# Changing a minibinder's side chains against an alcohol dehydrogenase domain protein

The target is an alcohol dehydrogenase catalytic domain-containing protein from Actinomycetes.

Target sequence: MRAFIFDKYKHPLHEATVPEPTVGERDVFVRVIAAGLNQLDERIRTGAFKQILPYKLPLTLGHDVAGTVIRVGAEVRGFKPGDEVYARPRDHRIGTFAERIAIDEADVAHRPATISAV

Starting binder: QHRFLRYLNDQNLRDFLAFAKRRGDAKVARSVQSLLNGENDASKAALIRMFRSFDDFLDERERQ

Modelled complex:
């Protein structure tokens, strides 16, 4: 899949082809409609928190997502394919600057029909 | 998950800097100012101290 990654701290994001995420039993597999760049994304990219969050680089960035459920793991109870959702994936499971992301069900919320994805 | 990372933005950092200065915590104030300046060389101990102080800042703000 296509994603935006950075190879080293303080290096810019660039587009690359990355492996599809593994979808675990508790994961919601989401097609990304919108993802925002926020202050946390920028500071992770610059290495401000590397002593607390030692991510393995290269890393697909992004902490916020709105999208549509593609499928769910066998233990997921609160979501189904076609549901409109938004999420903040937990630390060490980020990567919303991609076409798809697997997110723990606990980090996902339903998006009301009257709220735009963008 | 750290509350600091969840609520990170420039306005919260400026308000937090004022809180740290008001409390006389020079180490936390330096760490917050360093982040506002775009510096990224903080030690793990400095980050942990700053995160704990940020919890106090949020707790004070919630009482108001």
């Amino acid at each position: 899949m296509r994603a935006f990654i950075f190879d080293k701290y303080k290096h810019p994001l660039h587009e690359a082809t990355v492996p599809e995420p593994t979808v675990g039993e508790r994961d919601v597999f989401v097609r990304v409609i919108a993802a925002g760049l926020n202050q946390l994304d920028e500071r992770i990219r610059t290495g401000a928190f590397k002593q607390i969050l030692p991510y393995k680089l290269p890393l697909t960035l992004g902490h916020d997502v709105a999208g549509t459920v593609i499928r769910v793991g066998a233990e997921v109870r609160g979501f189904k394919p076609g549901d409109e959702v938004y999420a903040r994936p937990r630390d060490h499971r980020i990567g919303t600057f991609a076409e798809r992301i697997a997110i723990d069900e606990a980090d996902v919320a339903h998006r009301p029909a009257t709220i735009s994805a963008v | 998950q750290h509350r600091f990372l969840r609520y990170l933005n420039d306005q919260n950092l400026r308000d937090f800097l004022a809180f740290a200065k008001r409390r006389g915590d020079a180490k936390v104030a330096r760490s917050v100012q360093s982040l506002l300046n775009g510096e990224n060389d903080a030690s793990k101990a400095a980050l942990i101290r700053m995160f704990r102080s940020f919890d106090d800042f949020l707790d004070e703000r919630e009482r108001q």

All structures and outcomes here are computational predictions, evaluated at the binding interface rather than measured.

## 1. p.Ser43Asp and p.Leu47Pro

With p.Ser43Asp and p.Leu47Pro, predicted binding is greatly diminished against the reference, meaning the best design so far, here the starting binder. Binder Ser43 only grazes target Gln51, whereas Leu47, in helix 4, packs against target Phe49 and Ile52. The mutant has no reliable pose. Proline probably disrupts the helix, though the aspartate may contribute.

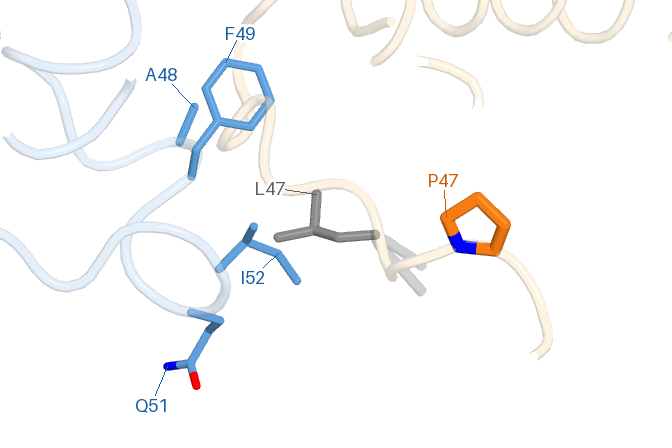
p.Leu47Pro overlaid on the reference pose near target Phe49 and Ile52, with the old side chain gray, the new one orange and target residues blue. Only one of the repeated predictions is pictured each time, with dashes for its possible hydrogen bonds; a bond that most other predictions lack is treated as absent in the text.

## 2. p.Leu8Tyr and p.Ile48Lys

The binder bearing p.Leu8Tyr and p.Ile48Lys outperforms the reference in the prediction, and both changes carry forward. Binder loop residue Tyr8 keeps leucine's packing on target Leu40, Arg43 and Phe49, reaches Gln39 and hydrogen-bonds to Arg43. In helix 4, Lys48 just brushes target Ile52, where isoleucine packs. Binder Lys44 gains target Gln51, while binder Asp10 loses its salt bridge to Arg43. Tyrosine's ring and hydroxyl plausibly suit this partly polar patch, but neither change is tested alone.

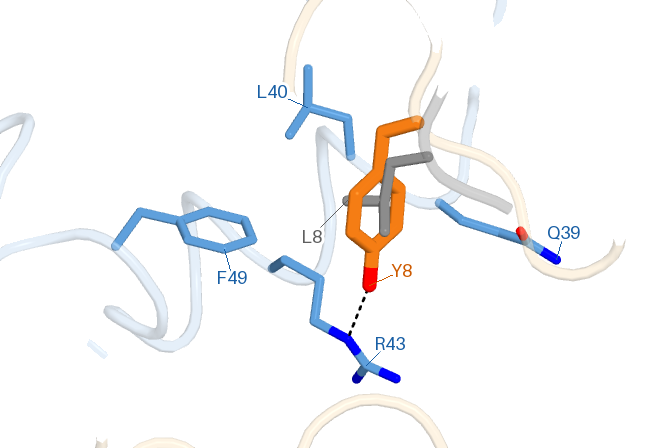
p.Leu8Tyr with target Gln39, Leu40, Arg43 and Phe49.

## 3. p.Asn40Glu

The modelled interaction between the target and the p.Asn40Glu mutant suffers. Binder Asn40, in a loop, hydrogen-bonds to target Thr46 and packs on Ala48. Glutamate packs on both and forms a salt bridge with target Lys10, but gives up the hydrogen bond. An exposed charge pair may be poor compensation for a short, well-placed amide.

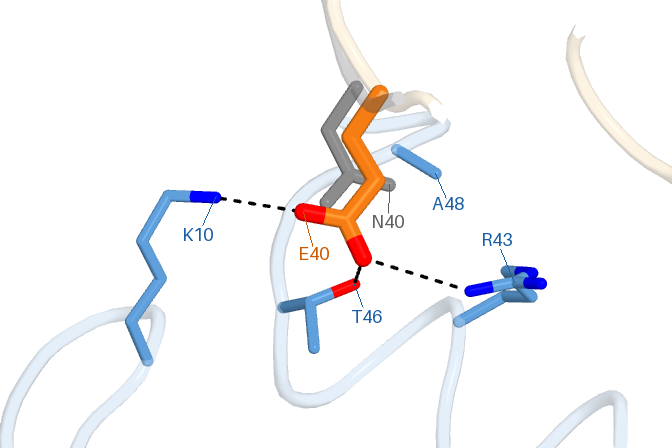
p.Asn40Glu with target Lys10, Arg43, Thr46 and Ala48.

## 4. p.Gln1Leu and p.Lys48Pro

Comparing p.Gln1Leu plus p.Lys48Pro with the reference for predicted binding gives a large advantage to the reference. Binder Gln1, at the chain's tip, rests on target Arg90, and Lys48 hardly meets target Ile52. No dependable complex emerges for the mutant. Proline cannot donate a backbone hydrogen bond, so damage to helix 4 is a likely cause.

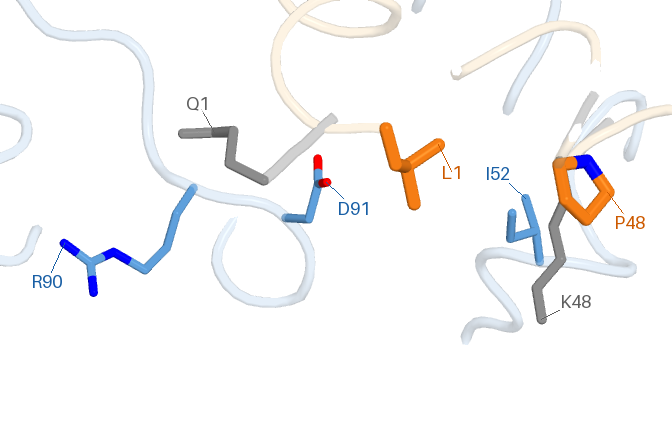
p.Gln1Leu and p.Lys48Pro overlaid on the reference pose, with target Ile52, Arg90 and Asp91.

## 5. p.Leu5Val and p.Leu35Gly

Given p.Leu5Val and p.Leu35Gly, the mutant is expected to fall far short of the reference. Binder Leu5, in helix 1, packs on target Leu40 and Phe49. Leu35, in helix 3, also meets Phe49, and its backbone hydrogen-bonds to target Arg43. The mutant cannot be placed with confidence. Glycine removes a side chain and loosens helices, which may matter more than shortening residue 5.

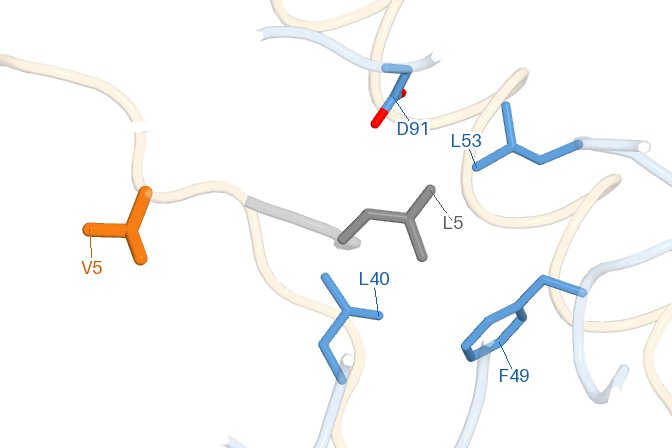
p.Leu5Val overlaid on the reference pose, with target Leu40, Phe49 and Leu53.

## 6. p.Leu5Glu and p.Asn40Asp

In the p.Leu5Glu and p.Asn40Asp mutant, computed binding is sharply reduced. No trustworthy pose is found. One change puts a charge where the binder meets hydrophobic target Leu40 and Phe49, and the other removes the amide beside target Thr46. Burying a carboxylate is probably costly, but the two effects cannot be separated.

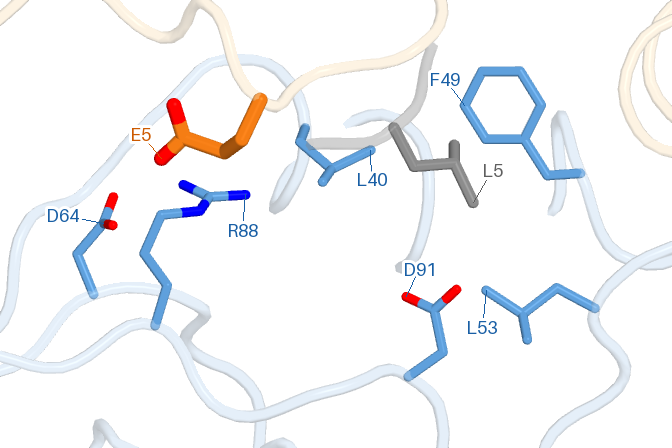
p.Leu5Glu overlaid on the reference pose, with target Leu40, Phe49, Leu53 and Arg88.

## 7. p.Arg6Phe and p.Leu36Phe

The binder bearing p.Arg6Phe and p.Leu36Phe is predicted to underperform the reference by a wide margin. Binder Arg6, in helix 1, lies near the like charge of target Arg88, and Leu36, in helix 3, skims target Arg43. The mutant docks differently, with Phe6 on target Ala35 and Leu37 and Phe36 lacking a steady partner. Removing an apparent repulsion need not help, perhaps because the added rings favor another surface.

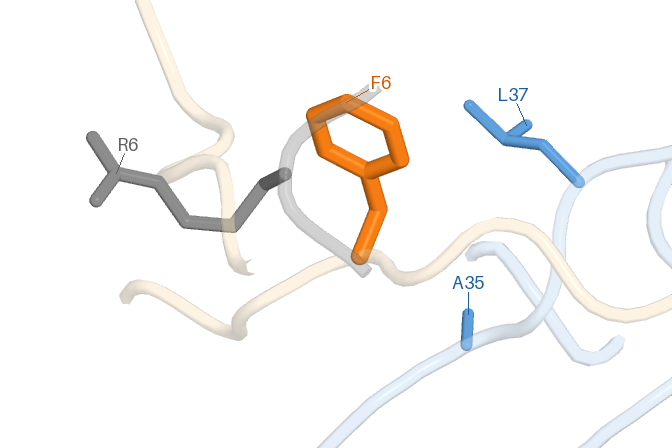
p.Arg6Phe with target Ala35 and Leu37, the reference binder overlaid on the mutant's pose.

## 8. p.Tyr8Leu and p.Lys44Glu

With p.Tyr8Leu and p.Lys44Glu, the predicted interaction suffers. Binder Leu8 still packs on target Leu40, Arg43 and Phe49, but loses Gln39 and the hydrogen bond to Arg43. In helix 4, Glu44 only skirts target Gln51, which lysine packs against. Binder Asp10 regains its salt bridge to Arg43, apparently too little to offset these losses.

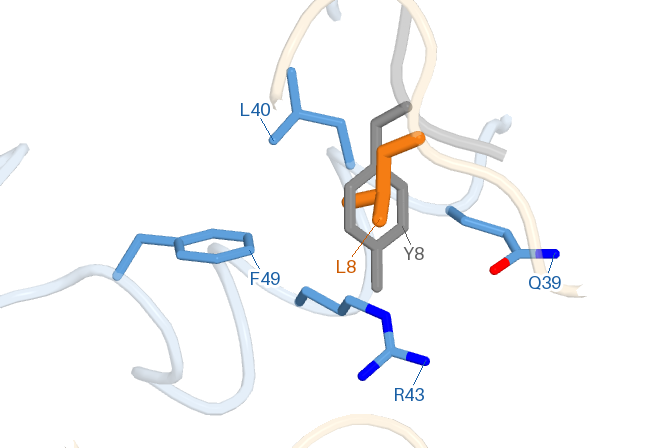
p.Tyr8Leu with target Gln39, Leu40, Arg43 and Phe49.

## 9. p.Leu35Tyr

Between p.Leu35Tyr and the reference, computed binding strongly favors the reference. This change alone leaves no convincing pose. Binder Leu35 lies against target Phe49 with its backbone bonded to target Arg43, and a rigid, bulky ring may not fit that space.

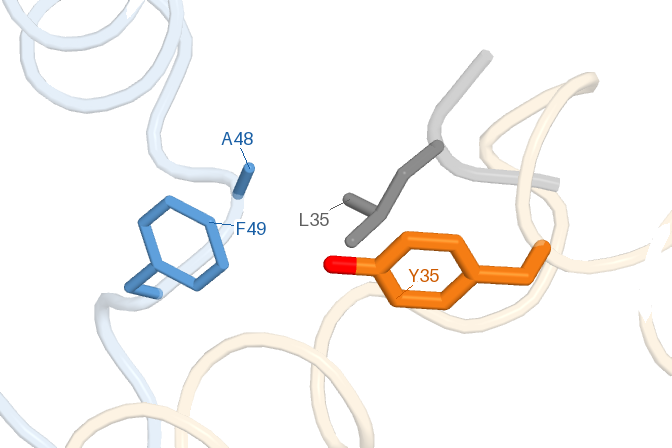
p.Leu35Tyr overlaid on the reference pose, with target Ala48 and Phe49.

## 10. p.Ala42Ser

Given p.Ala42Ser, the mutant is expected to roughly equal the reference, which is retained. Both alanine and serine at this binder loop position make only glancing contact with target Gln51. The added hydroxyl seems too close to the backbone to find a partner.

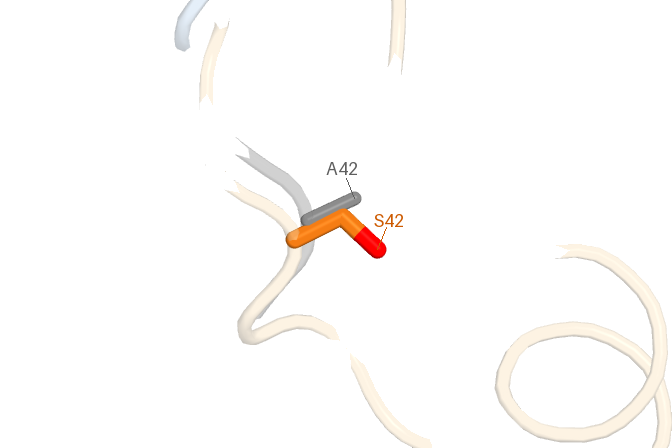
p.Ala42Ser, with no target residue near enough to be drawn.

## 11. p.Leu5Val and p.Ala42Tyr

With p.Leu5Val and p.Ala42Tyr, predicted binding is enhanced, and this mutant becomes the reference. Binder Val5 keeps target Leu40 and trades Phe49 for Leu53, while Tyr42 reaches target Ala48. Binder Asn40 gains a hydrogen bond to target Arg43, binder Asp41 pairs with target Lys10, and binder Leu47 meets target Gln51. The ring may help seat the loop, though the credit belongs to the pair. Valine is evidently tolerated here, which casts suspicion on the glycine in mutant 5.

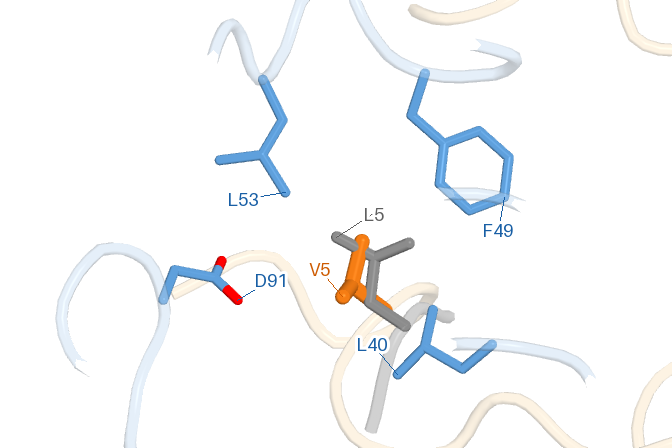
p.Leu5Val with target Leu40, Phe49 and Leu53.

## 12. p.Gln1Leu and p.Val5Leu

The binder bearing p.Gln1Leu and p.Val5Leu underperforms the reference in the model. Binder Leu1 leaves target Arg90 and only brushes Asp91. Leu5 adds target Phe49 to Leu40 and Leu53, and its backbone bonds to target Arg88. However, the newly gained contacts of binder Asn40, Asp41 and Leu47 disappear. Closer packing at one spot may unsettle the far side of the interface, but either change could be responsible.

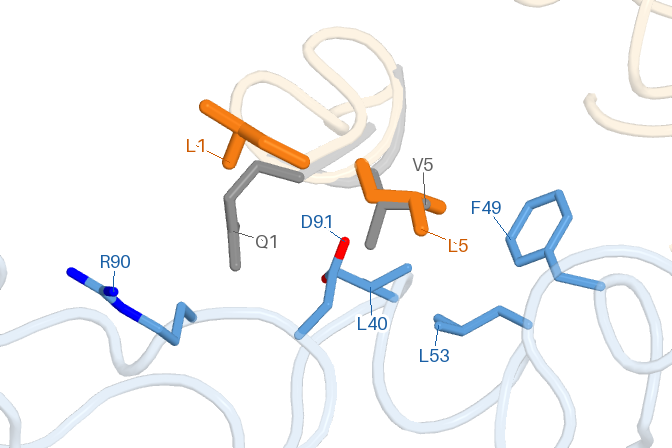
p.Val5Leu and p.Gln1Leu with target Leu40, Phe49, Leu53, Arg90 and Asp91.

## 13. p.Leu35Glu

The computed interaction with the p.Leu35Glu mutant benefits, and the change is kept. Binder Glu35 still packs on target Phe49 and replaces leucine's backbone hydrogen bond to target Arg43 with packing and a salt bridge. The backbones of binder Gly38 and Asn40 now bond to Arg43 as binder Tyr8 releases it, and the backbone of binder His2 bonds to target Asp91. Glutamate seems to suit this boundary, offering a flexible carbon stem to the ring and a negative tip to the arginine.

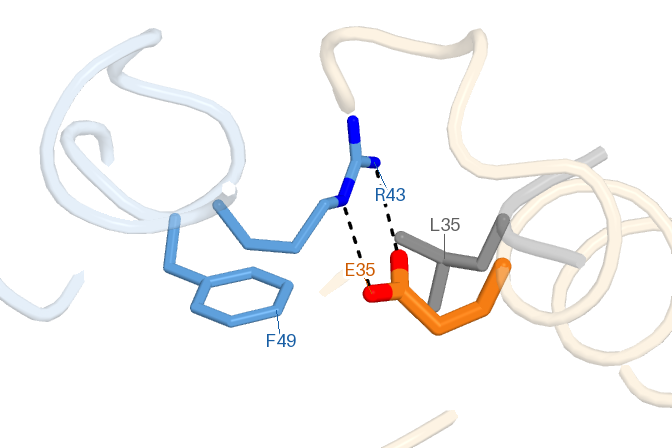
p.Leu35Glu with target Arg43 and Phe49.

## 14. p.Leu47Met

For p.Leu47Met versus the reference, the reference holds a large predicted advantage. Binder Met47 packs on the same target residues as leucine: Phe49, Gln51 and Ile52. Elsewhere, binder Gly38 loses target Arg43 and binder Lys44 loses target Ile52, while other contacts form. These exchanges hardly explain so large a drop, though leucine's branched shape may fit better.

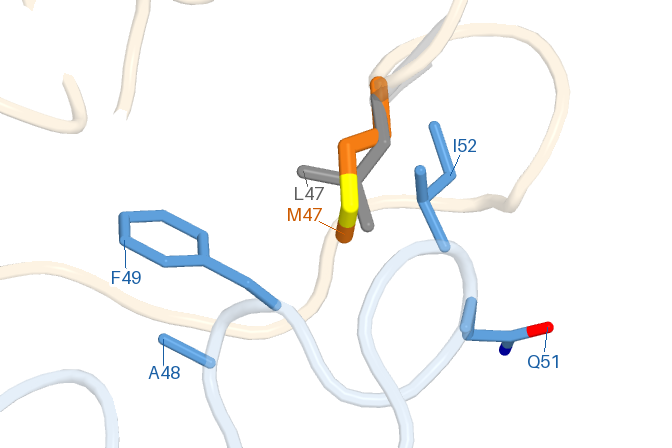
p.Leu47Met with target Phe49, Gln51 and Ile52.

## 15. p.Glu39Lys

Given p.Glu39Lys, the mutant is expected to bind far less well than the reference. Binder Glu39 makes only marginal contact with target Arg43, yet lysine leaves the pose unresolved. A positive charge may repel the arginine that this loop gathers around.

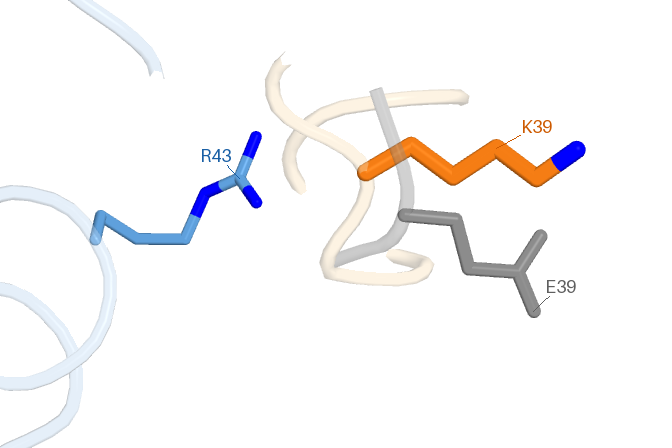
p.Glu39Lys overlaid on the reference pose, with target Arg43.

## 16. p.Ser43Gln and p.Lys48Gln

With p.Ser43Gln and p.Lys48Gln, modelled binding is greatly diminished. Binder Ser43 and Lys48 merely graze target Gln51 and Ile52, respectively, so contacts do not explain why no credible pose remains. Ser43 sits just before helix 4 and might stabilize its start, although it is never changed alone.

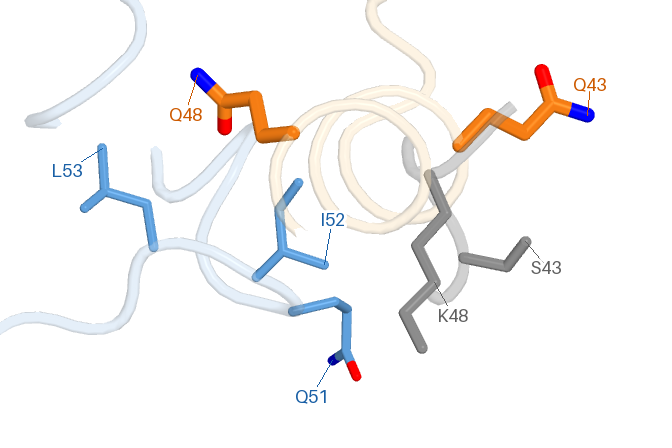
p.Ser43Gln and p.Lys48Gln overlaid on the reference pose, with target Gln51, Ile52 and Leu53.

## 17. p.Val5Ile and p.Tyr42Ser

The binder bearing p.Val5Ile and p.Tyr42Ser is predicted to fare far worse than the reference. The pose shifts, and binder Ile5 leaves target Leu40 and Leu53 to pack on Ala34 and form backbone hydrogen bonds with Ile33 and Ala35. Binder Tyr42 rests on target Phe49 in the current reference, but serine makes no lasting contact. Bonds to target Arg88, Arg43 and Lys10 are also lost. The ring may be an anchor, though isoleucine could also drive the shift.

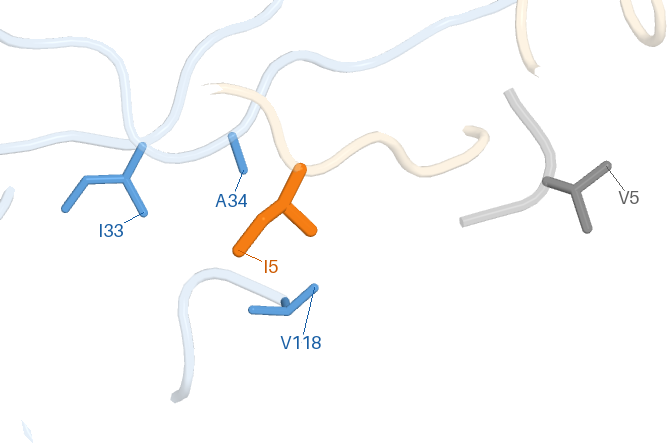
p.Val5Ile with target Ile33, Ala34 and Val118, the reference binder overlaid on the mutant's pose.

## 18. p.Lys44Tyr and p.Leu47Met

With p.Lys44Tyr and p.Leu47Met, the predicted interaction suffers greatly. Binder Tyr44 keeps lysine's packing on target Gln51 and Ile52, while Met47 keeps Phe49 and Ile52 but loses Gln51. Binder Arg6 gains a salt bridge to target Asp107, but the links from binder Gly38 to target Arg43 and binder Asp41 to target Lys10 vanish. Methionine alone is already unfavorable, so this shows only that tyrosine does not rescue it.

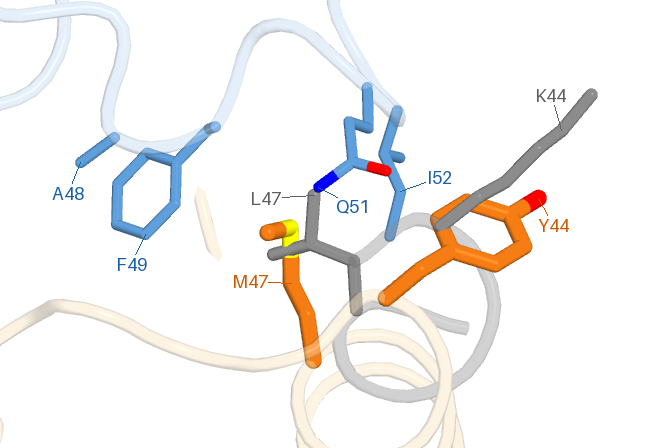
p.Leu47Met and p.Lys44Tyr with target Phe49, Gln51 and Ile52.

## What the predictions favor

The best design is mutant 13, carrying p.Leu5Val, p.Leu8Tyr, p.Leu35Glu, p.Ala42Tyr and p.Ile48Lys. It has a confidently modelled interface and is predicted to bind far better than the starting binder.

Final binder: QHRFVRYYNDQNLRDFLAFAKRRGDAKVARSVQSELNGENDYSKAALKRMFRSFDDFLDERERQ

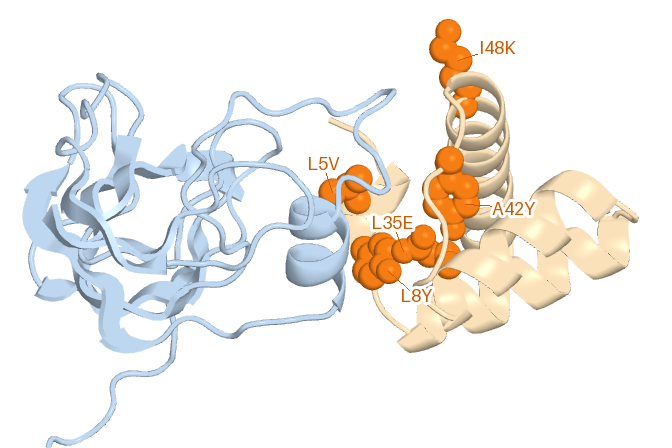
The whole final complex, with the target pale blue, the binder pale orange and side chains that differ from the start as orange spheres.

The predictions favor covering the target's hydrophobic patch of Leu40, Phe49, Ile52 and Leu53. The binder does so with Phe4 and Phe51, a compact nonpolar Val5, tyrosines at 8 and 42, and Leu47, where even methionine is disfavored. Support for the valine and tyrosines comes only from paired changes.

At the patch's edge, the models favor meeting target Arg43 with binder Glu35 and the backbones of Gly38 and Asn40, with an acidic residue at 39 and asparagine preferred to glutamate at 40. Binder Asp41 pairs with target Lys10, Lys44 packs on target Gln51 and Ile52, and Gln1, His2 and Arg6 meet target Arg90, Asp91 and Arg88, respectively.

The predictions argue against tyrosine at binder position 35 and lysine at 39. Less directly, they discourage proline in helix 4, glycine at 35, a charge at 5, paired phenylalanines at 6 and 36, and replacing Ser43.